# Designing a nanobody against a NirD/YgiW/YdeI family protein

The target was a NirD/YgiW/YdeI family stress tolerance protein from an unclassified *Endozoicomonas*.

Target sequence: MKGLIFSGLCFLSLPAFSENDLPLPSPPASAEAHDYKKQSIEQVIDSGDDDELVRLSGQIIKKLRCSIYLFRDKTGEIQIQIKNDDIPKKGLLFRSPTIIKGEVTKDPNKPIVVEADKILYVF

Starting nanobody (VHH), numbered sequentially along the chain: EVQLVESGGGLVQAGGSLGLSCSASGLTLSVALTGWYRQAPGKQREFVARITSSGAIAYADTVKGRFTISRDNAKNTVYLQMNSLKPEDTAVYYCSSYVVTLPIYWGQGTLVTVSS

Predicted structure:
Amino acid sequence: MKGLIFSGLCFLSLPAFSENDLPLPSPPASAEAHDYKKQSIEQVIDSGDDDELVRLSGQIIKKLRCSIYLFRDKTGEIQIQIKNDDIPKKGLLFRSPTIIKGEVTKDPNKPIVVEADKILYVF
Amino acid sequence: EVQLVESGGGLVQAGGSLGLSCSASGLTLSVALTGWYRQAPGKQREFVARITSSGAIAYADTVKGRFTISRDNAKNTVYLQMNSLKPEDTAVYYCSSYVVTLPIYWGQGTLVTVSS
Repeated sequence: MKGLIFSGLCFLSLPAFSENDLPLPSPPASAEAHDYKKQSIEQVIDSGDDDELVRLSGQIIKKLRCSIYLFRDKTGEIQIQIKNDDIPKKGLLFRSPTIIKGEVTKDPNKPIVVEADKILYVF
Repeated sequence: EVQLVESGGGLVQAGGSLGLSCSASGLTLSVALTGWYRQAPGKQREFVARITSSGAIAYADTVKGRFTISRDNAKNTVYLQMNSLKPEDTAVYYCSSYVVTLPIYWGQGTLVTVSS
């Protein structure tokens, strides 16, 4: 049989090369805090933009499932993904005024999710 | 299976009126955020109007005062009454429905043509 060509490439795949230690200079515009647009949950849902950087003001209500939380403001509710590494050491505060800075993900077959970059509590 | 079905589109003269309906099955609109959006040829889809589960309403500035969104929970239907239509309102109109634990759903669209 054939398929000989793939064996070599799979061997060279990745343990160490193309993505491993080739850090591009940080992509400054996509990750910087001043690029986060202040929006309500309604505005996020209405927007046609995928991958939009947003700043939401509301409260984390409860955990829905692994890394997924319900977030609420005056206009509605949205799912927030908070990676374990991004949870503050003292844990999440629920039902406290909270600012979420993150990136919107809109897959047509999945709930809308904001992937949190930063969690800021409002005093 | 969730389905949203728009109806009521058609041809109308400038200054005229049309009423659109969005009927839902498989989803209860009284617990959803339901909106109307439109897409003109060669343009991006744009927000027109929305109604929340609590009944709060918002409109795009370009339609405020001319369009009215409403919901009939018994019929599981959301309406868009469009008055004082302008040629710029010509587009395919879509309804959408959002419940936080589900994908956002879209209807097939209904064409509204406003002639001068």

All structures and binding effects here were computed rather than measured, so they may be mistaken.

## The edges of CDR1 and CDR2

The first round made L33I in the binder's CDR1, and it came out behind the starting design in the prediction. L33 had brushed the target's helix at E42 and I45, whereas isoleucine kept only the light touch on I45. Isoleucine branches closer to the backbone than leucine, which may have suited this spot less well. The mutation was dropped.

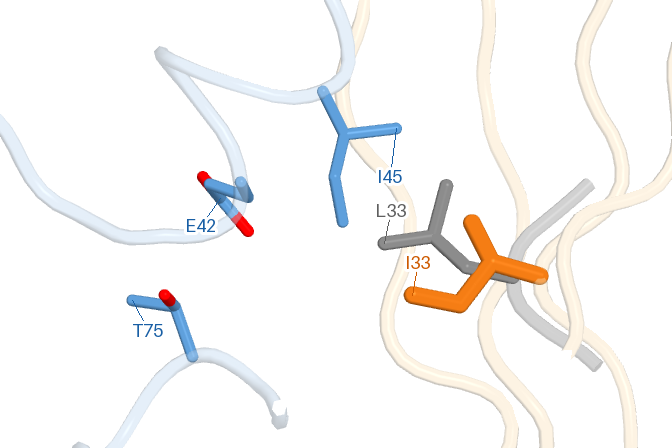
Close-up of L33I, with the old side chain in gray, the new one in orange and target residues E42, I45 and T75 in blue. In every panel, a dashed line is a polar contact in that particular model; the text goes by what most predictions agree on, which may be fewer bonds.

A58T, in CDR2, was predicted to be helpful and became the current lead. Alanine had made no lasting contact, while the larger, polar threonine just reached the target's E42. Elsewhere, the binder's I104 settled against target I112, and its R50 stopped resting against target D46 while keeping their salt bridge. The benefit may have come from this small rearrangement as much as from the threonine's own contact.

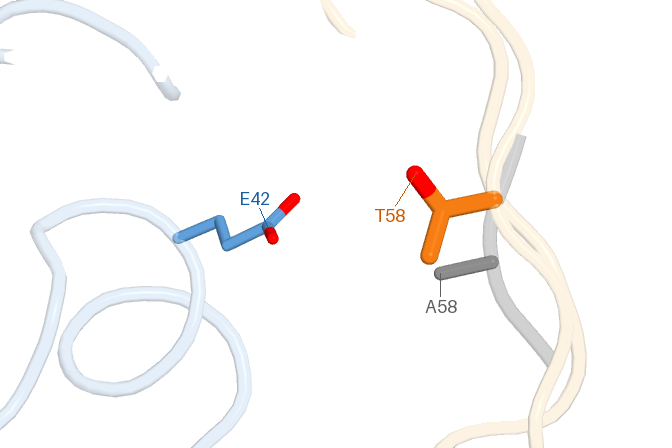
A58T shown with target residue E42.

Next door, I57T made no real difference to the prediction. Neither side chain held a contact with the target, so trading a hydrophobic residue for a small polar one plausibly left the interface alone. The change was not kept in this round.

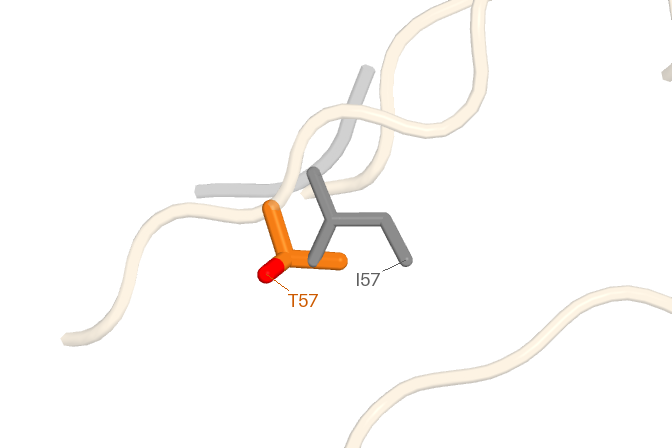
Close-up of I57T, with no target residue near enough to be drawn.

## CDR3 and the acidic side of the helix

P103I, in CDR3, came out far behind the current lead in the prediction. The proline had lain against N109 and K110 in a target loop, and with isoleucine the binder could no longer be placed reliably. Proline's ring restricts the backbone as well as offering a compact nonpolar surface, so the mutation may have disturbed both the shape of CDR3 and its fit.

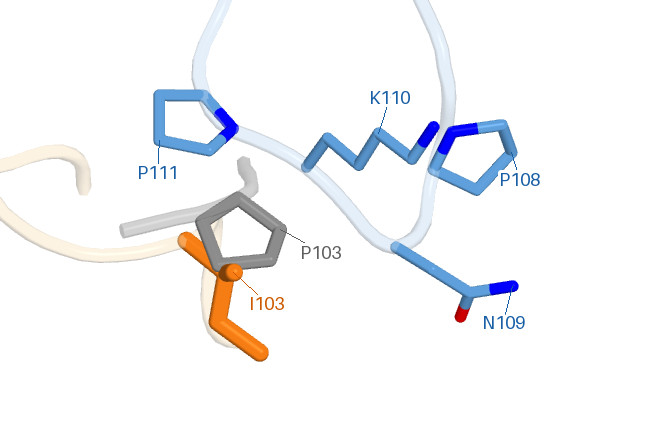
P103I beside target residues P108 to P111.

The pair R50K/L102F was predicted to be harmful. In CDR2, R50 had formed salt bridges with the target's E42 and D46; lysine still lay against E42 and paired with it, but lost D46. Arginine's broad, charged tip can span neighbouring carboxylates more readily than lysine's single amino group. In CDR3, F102 only grazed target P111, as leucine had. The lost bridge was the likelier cause, although neither mutation was tested alone.

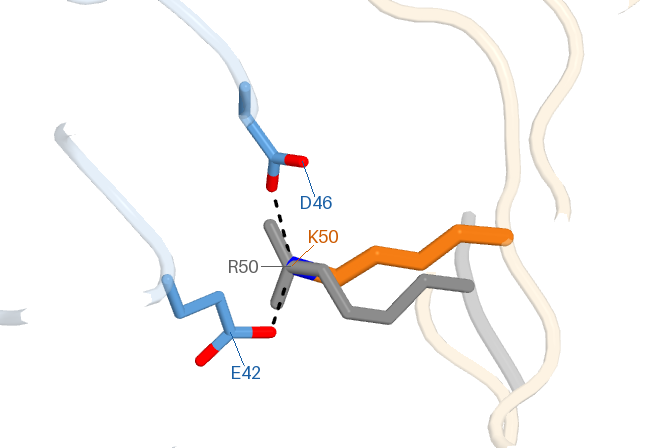
R50K with target residues E42 and D46.

With T58R/Y98R, the design fell far behind in the prediction, and no dependable arrangement of the complex emerged. T58 had only skimmed target E42, but Y98 in CDR3 had nestled against target I45 and I112 and hydrogen-bonded to the backbone of E77. Putting a charge between those hydrophobic side chains was probably costly, though the arginine at 58 may have contributed.

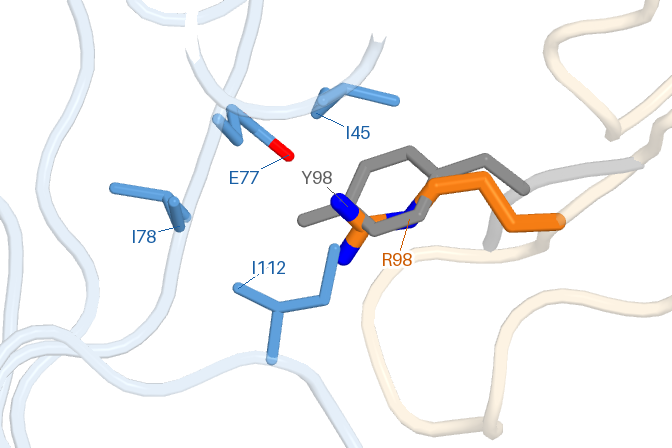
Y98R laid onto the earlier design's pose, with target residues I45, E77, I78 and I112.

L33V/P103L was predicted to be very harmful, leaving the binder's position uncertain. In the current lead, L33 made only glancing contact with target T75, while P103 sat against the loop at N109 and K110. Both positions had already fared poorly with isoleucine. The size of the drop resembled that of P103I, which suggested the missing proline mattered more without proving it.

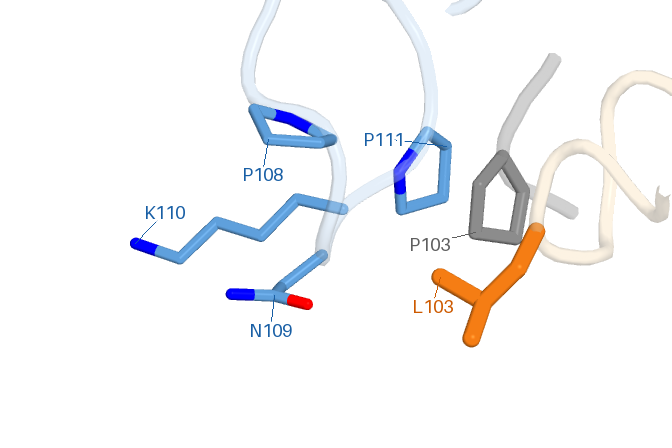
P103L next to target residues P108 to P111.

R50G also landed far behind in the prediction. Glycine has no side chain with which to replace arginine's salt bridges to target E42 and D46, and the model found no convincing placement for the binder. Since this mutation came alone, it showed directly how much the predicted complex depended on R50.

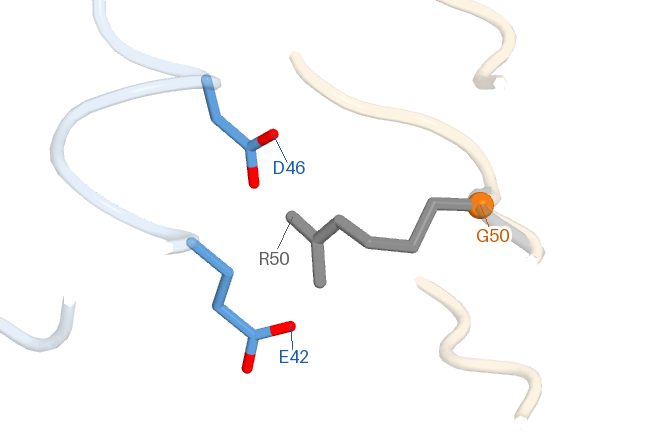
R50G superimposed on the earlier design's pose, with target residues E42 and D46.

## CDR1 and CDR2 beside the helix

L33Q/I57T came out ahead in the prediction, and both mutations joined A58T in the current lead. Q33 lightly touched target I45 as well as T75, where leucine had reached only T75. T57 again made no steady contact. Because I57T alone had been neutral in the same background, the glutamine probably supplied the gain. A longer, flexible, polar side chain may have suited this edge of the interface, although such faint contacts explained little.

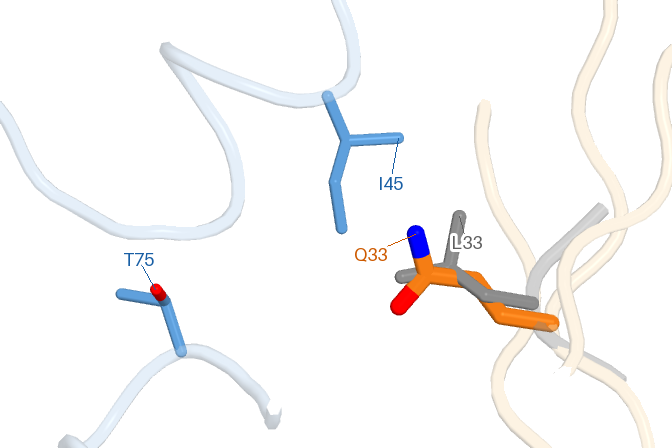
L33Q with target residues I45 and T75.

R50N was predicted to be strongly harmful, and the modelled complex became unreliable. Asparagine can form hydrogen bonds, but it is short and uncharged, so it could not reproduce the salt bridges to target E42 and D46. Polarity alone did not appear to satisfy this acidic patch.

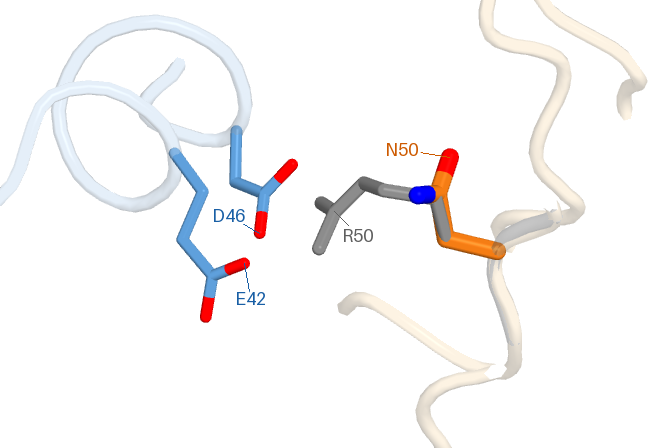
R50N overlaid on the earlier design's pose, with target residues E42 and D46.

## CDR3 against the target's strands

V100R put the design far behind the current lead in the prediction. The valine had fitted against L70, E77 and I78 on the target's strands, with its backbone hydrogen-bonded to Q79. With arginine, no trustworthy binding position was found. The nearby E77 might seem to invite a positive charge, but a long, charged side chain was probably a poor match for a close, partly hydrophobic site.

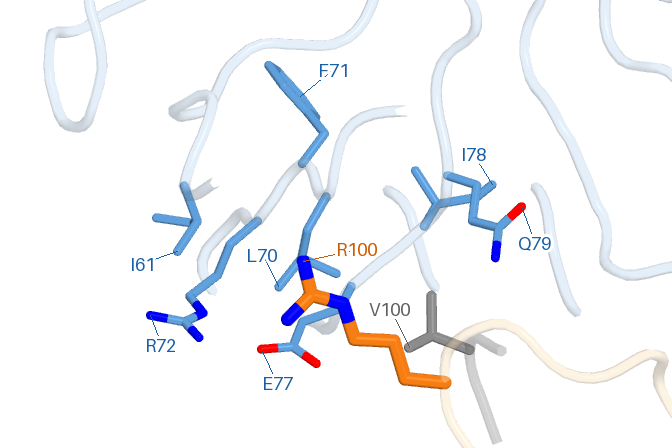
V100R laid onto the earlier design's pose, among target residues including L70, E77, I78 and Q79.

The prediction for R50Y/V100G was likewise very harmful, with the binder's placement left in doubt. Tyrosine removed the charge that had paired with target E42 and D46, and glycine removed the side chain that had met L70, E77 and I78. Either loss could have been enough, and their effects could not be separated.

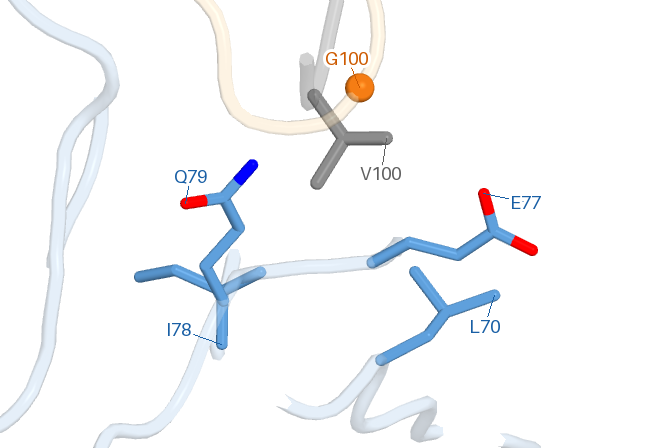
V100G superimposed on the earlier design's pose, with target residues L70, E77, I78 and Q79.

V100Y came out behind in the prediction, though less severely than V100R. Tyrosine preserved the backbone hydrogen bond to target Q79 and the contacts with L70 and E77. It reached L64 but gave up I78, and that exchange did not pay. Together, the variants suggested that this site preferred a compact nonpolar side chain.

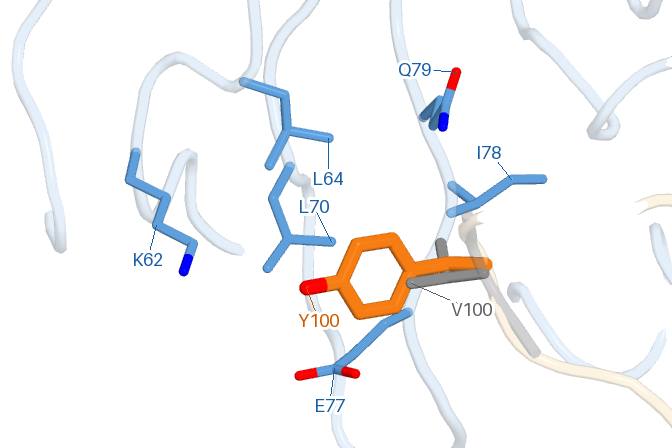
V100Y among target residues including L64, L70, E77, I78 and Q79.

## CDR3 between the helix and the loop

I104Q was predicted to be helpful and was carried into the current lead. Isoleucine had leaned on target I112. Glutamine kept that contact and added a hydrogen bond to the backbone of target I45. Its methylene groups can serve as a nonpolar surface while its amide seeks a polar partner, so the likely benefit was a new bond gained without giving up the old contact.

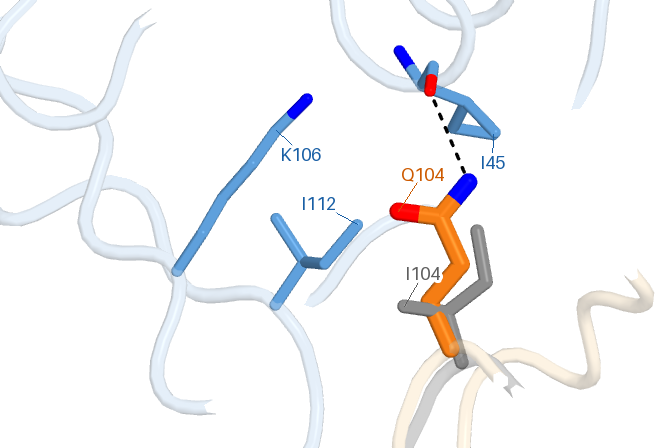
I104Q with target residues I45, K106 and I112.

T101P/L102I finished far behind in the prediction and yielded no reliable model of the complex. T101 had only brushed target Q79 and P111, and L102 only P111, so those contacts hardly explained so large a drop. Proline may have forced an unsuitable backbone shape right beside the binder's V100 and its hydrogen bond to Q79, though a contribution from L102I could not be excluded.

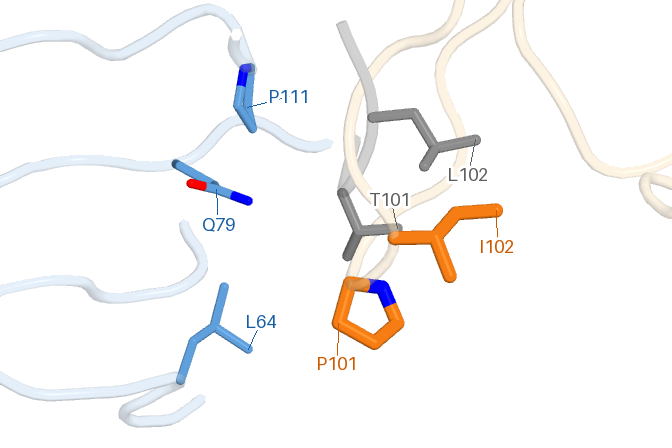
T101P/L102I with target residues L64, Q79 and P111.

T101V was predicted to be harmless, but it brought no gain and was not kept. Valine has nearly the shape of threonine, with a methyl in place of the hydroxyl, and it made the same light contacts with target Q79 and P111. The hydroxyl therefore seemed dispensable.

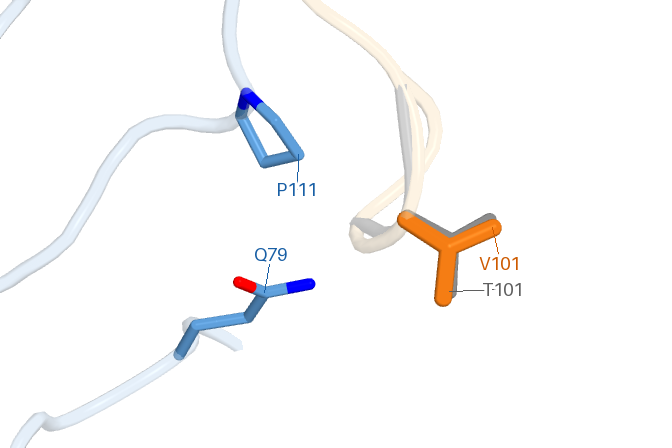
T101V beside target residues Q79 and P111.

For Y98I, the predicted effect was severely harmful, and the binder could not be positioned with any certainty. Isoleucine is hydrophobic, but it lacks the ring that had met target I45 and I112 and the hydroxyl available to bond with the backbone of E77. Nonpolar character alone was apparently insufficient.

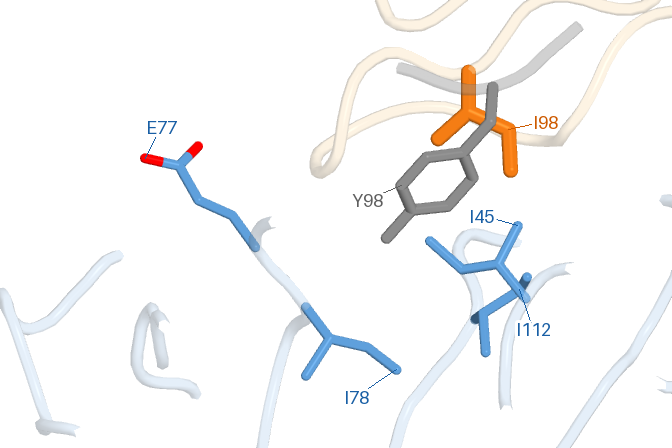
Y98I with target residues I45, E77, I78 and I112.

Y98W, too, came out far behind in the prediction. Tryptophan still lay against target I45 and I112, but the hydrogen bond to the E77 backbone was gone. This pointed to the placement of tyrosine's hydroxyl as important, although the bulkier ring may also have fitted less well.

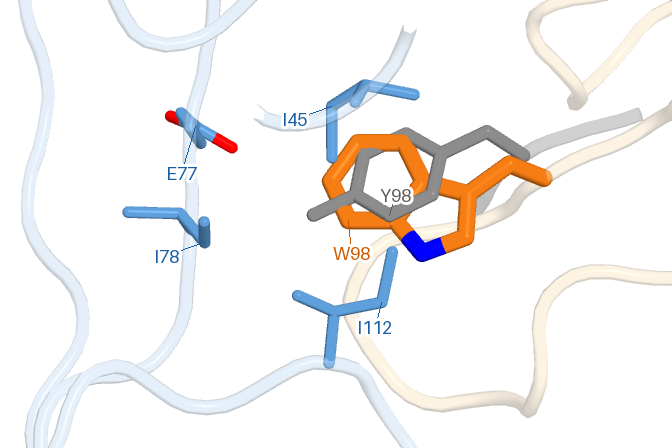
Y98W surrounded by target residues I45, E77, I78 and I112.

P103K was predicted to be highly harmful, with no credible binding position replacing the proline's contact with target N109 and K110. Lysine might have been repelled by K110, but uncharged isoleucine had fared very poorly here too. The simpler inference was that the site needed proline's particular shape and rigidity.

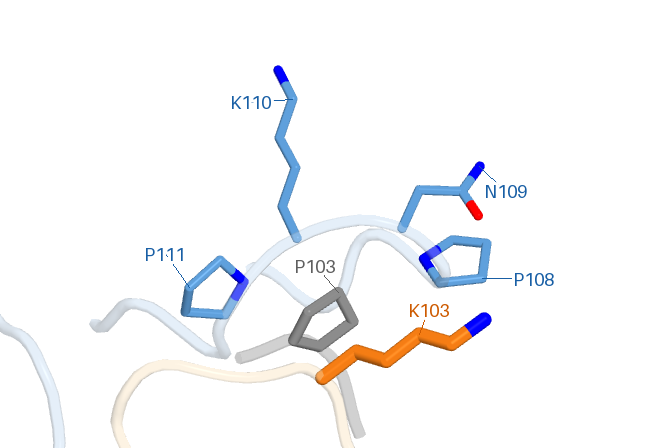
P103K beside target residues P108 to P111.

## The resulting nanobody

The best design carried L33Q/I57T/A58T/I104Q. It came out far ahead of the starting nanobody in the prediction, and its interface was modelled with confidence.

Final sequence: EVQLVESGGGLVQAGGSLGLSCSASGLTLSVAQTGWYRQAPGKQREFVARITSSGATTYADTVKGRFTISRDNAKNTVYLQMNSLKPEDTAVYYCSSYVVTLPQYWGQGTLVTVSS

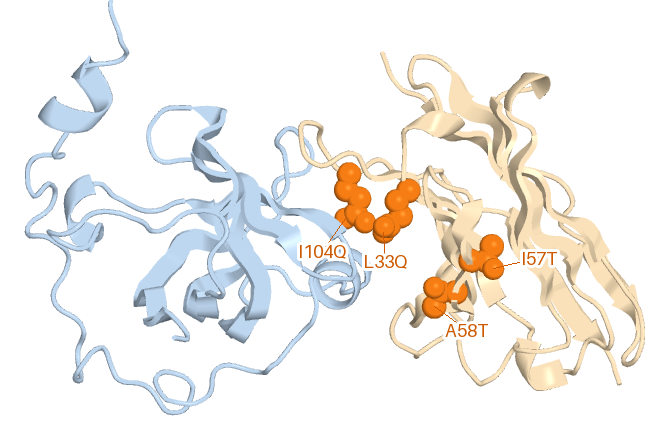
The whole final complex, with the target in pale blue, the binder in pale orange and the side chains that differ from the start as orange spheres.

## What this target wants from a binder

The predictions favored keeping the central contacts and making modest polar changes around them. Against the target's acidic helix, they favored arginine at binder position 50, long and charged enough to pair with both E42 and D46. The binder's framework residues Y37 and F47 also lay against D46, with Y37 hydrogen-bonded to it, but neither was varied.

In CDR3, the predictions favored tyrosine at 98, with its ring against target I45 and I112 and a hydrogen bond to the E77 backbone. They preferred a compact valine at 100 against target L70, E77 and I78, with its backbone bonded to Q79, and proline at 103 against N109 and K110. Glutamine at 104 added a bond to the target's I45 backbone while staying in contact with I112.

At the binder's edges, threonine at 58 and probably glutamine at 33 were favored, while threonine at 57 and valine at 101 made little difference. The predictions argued against removing the charge at 50, substituting even another aromatic for Y98, putting bulk or charge at 100, or replacing P103. More tentatively, because they came with other mutations, they also disfavored lysine at 50, glycine at 100 and proline at 101.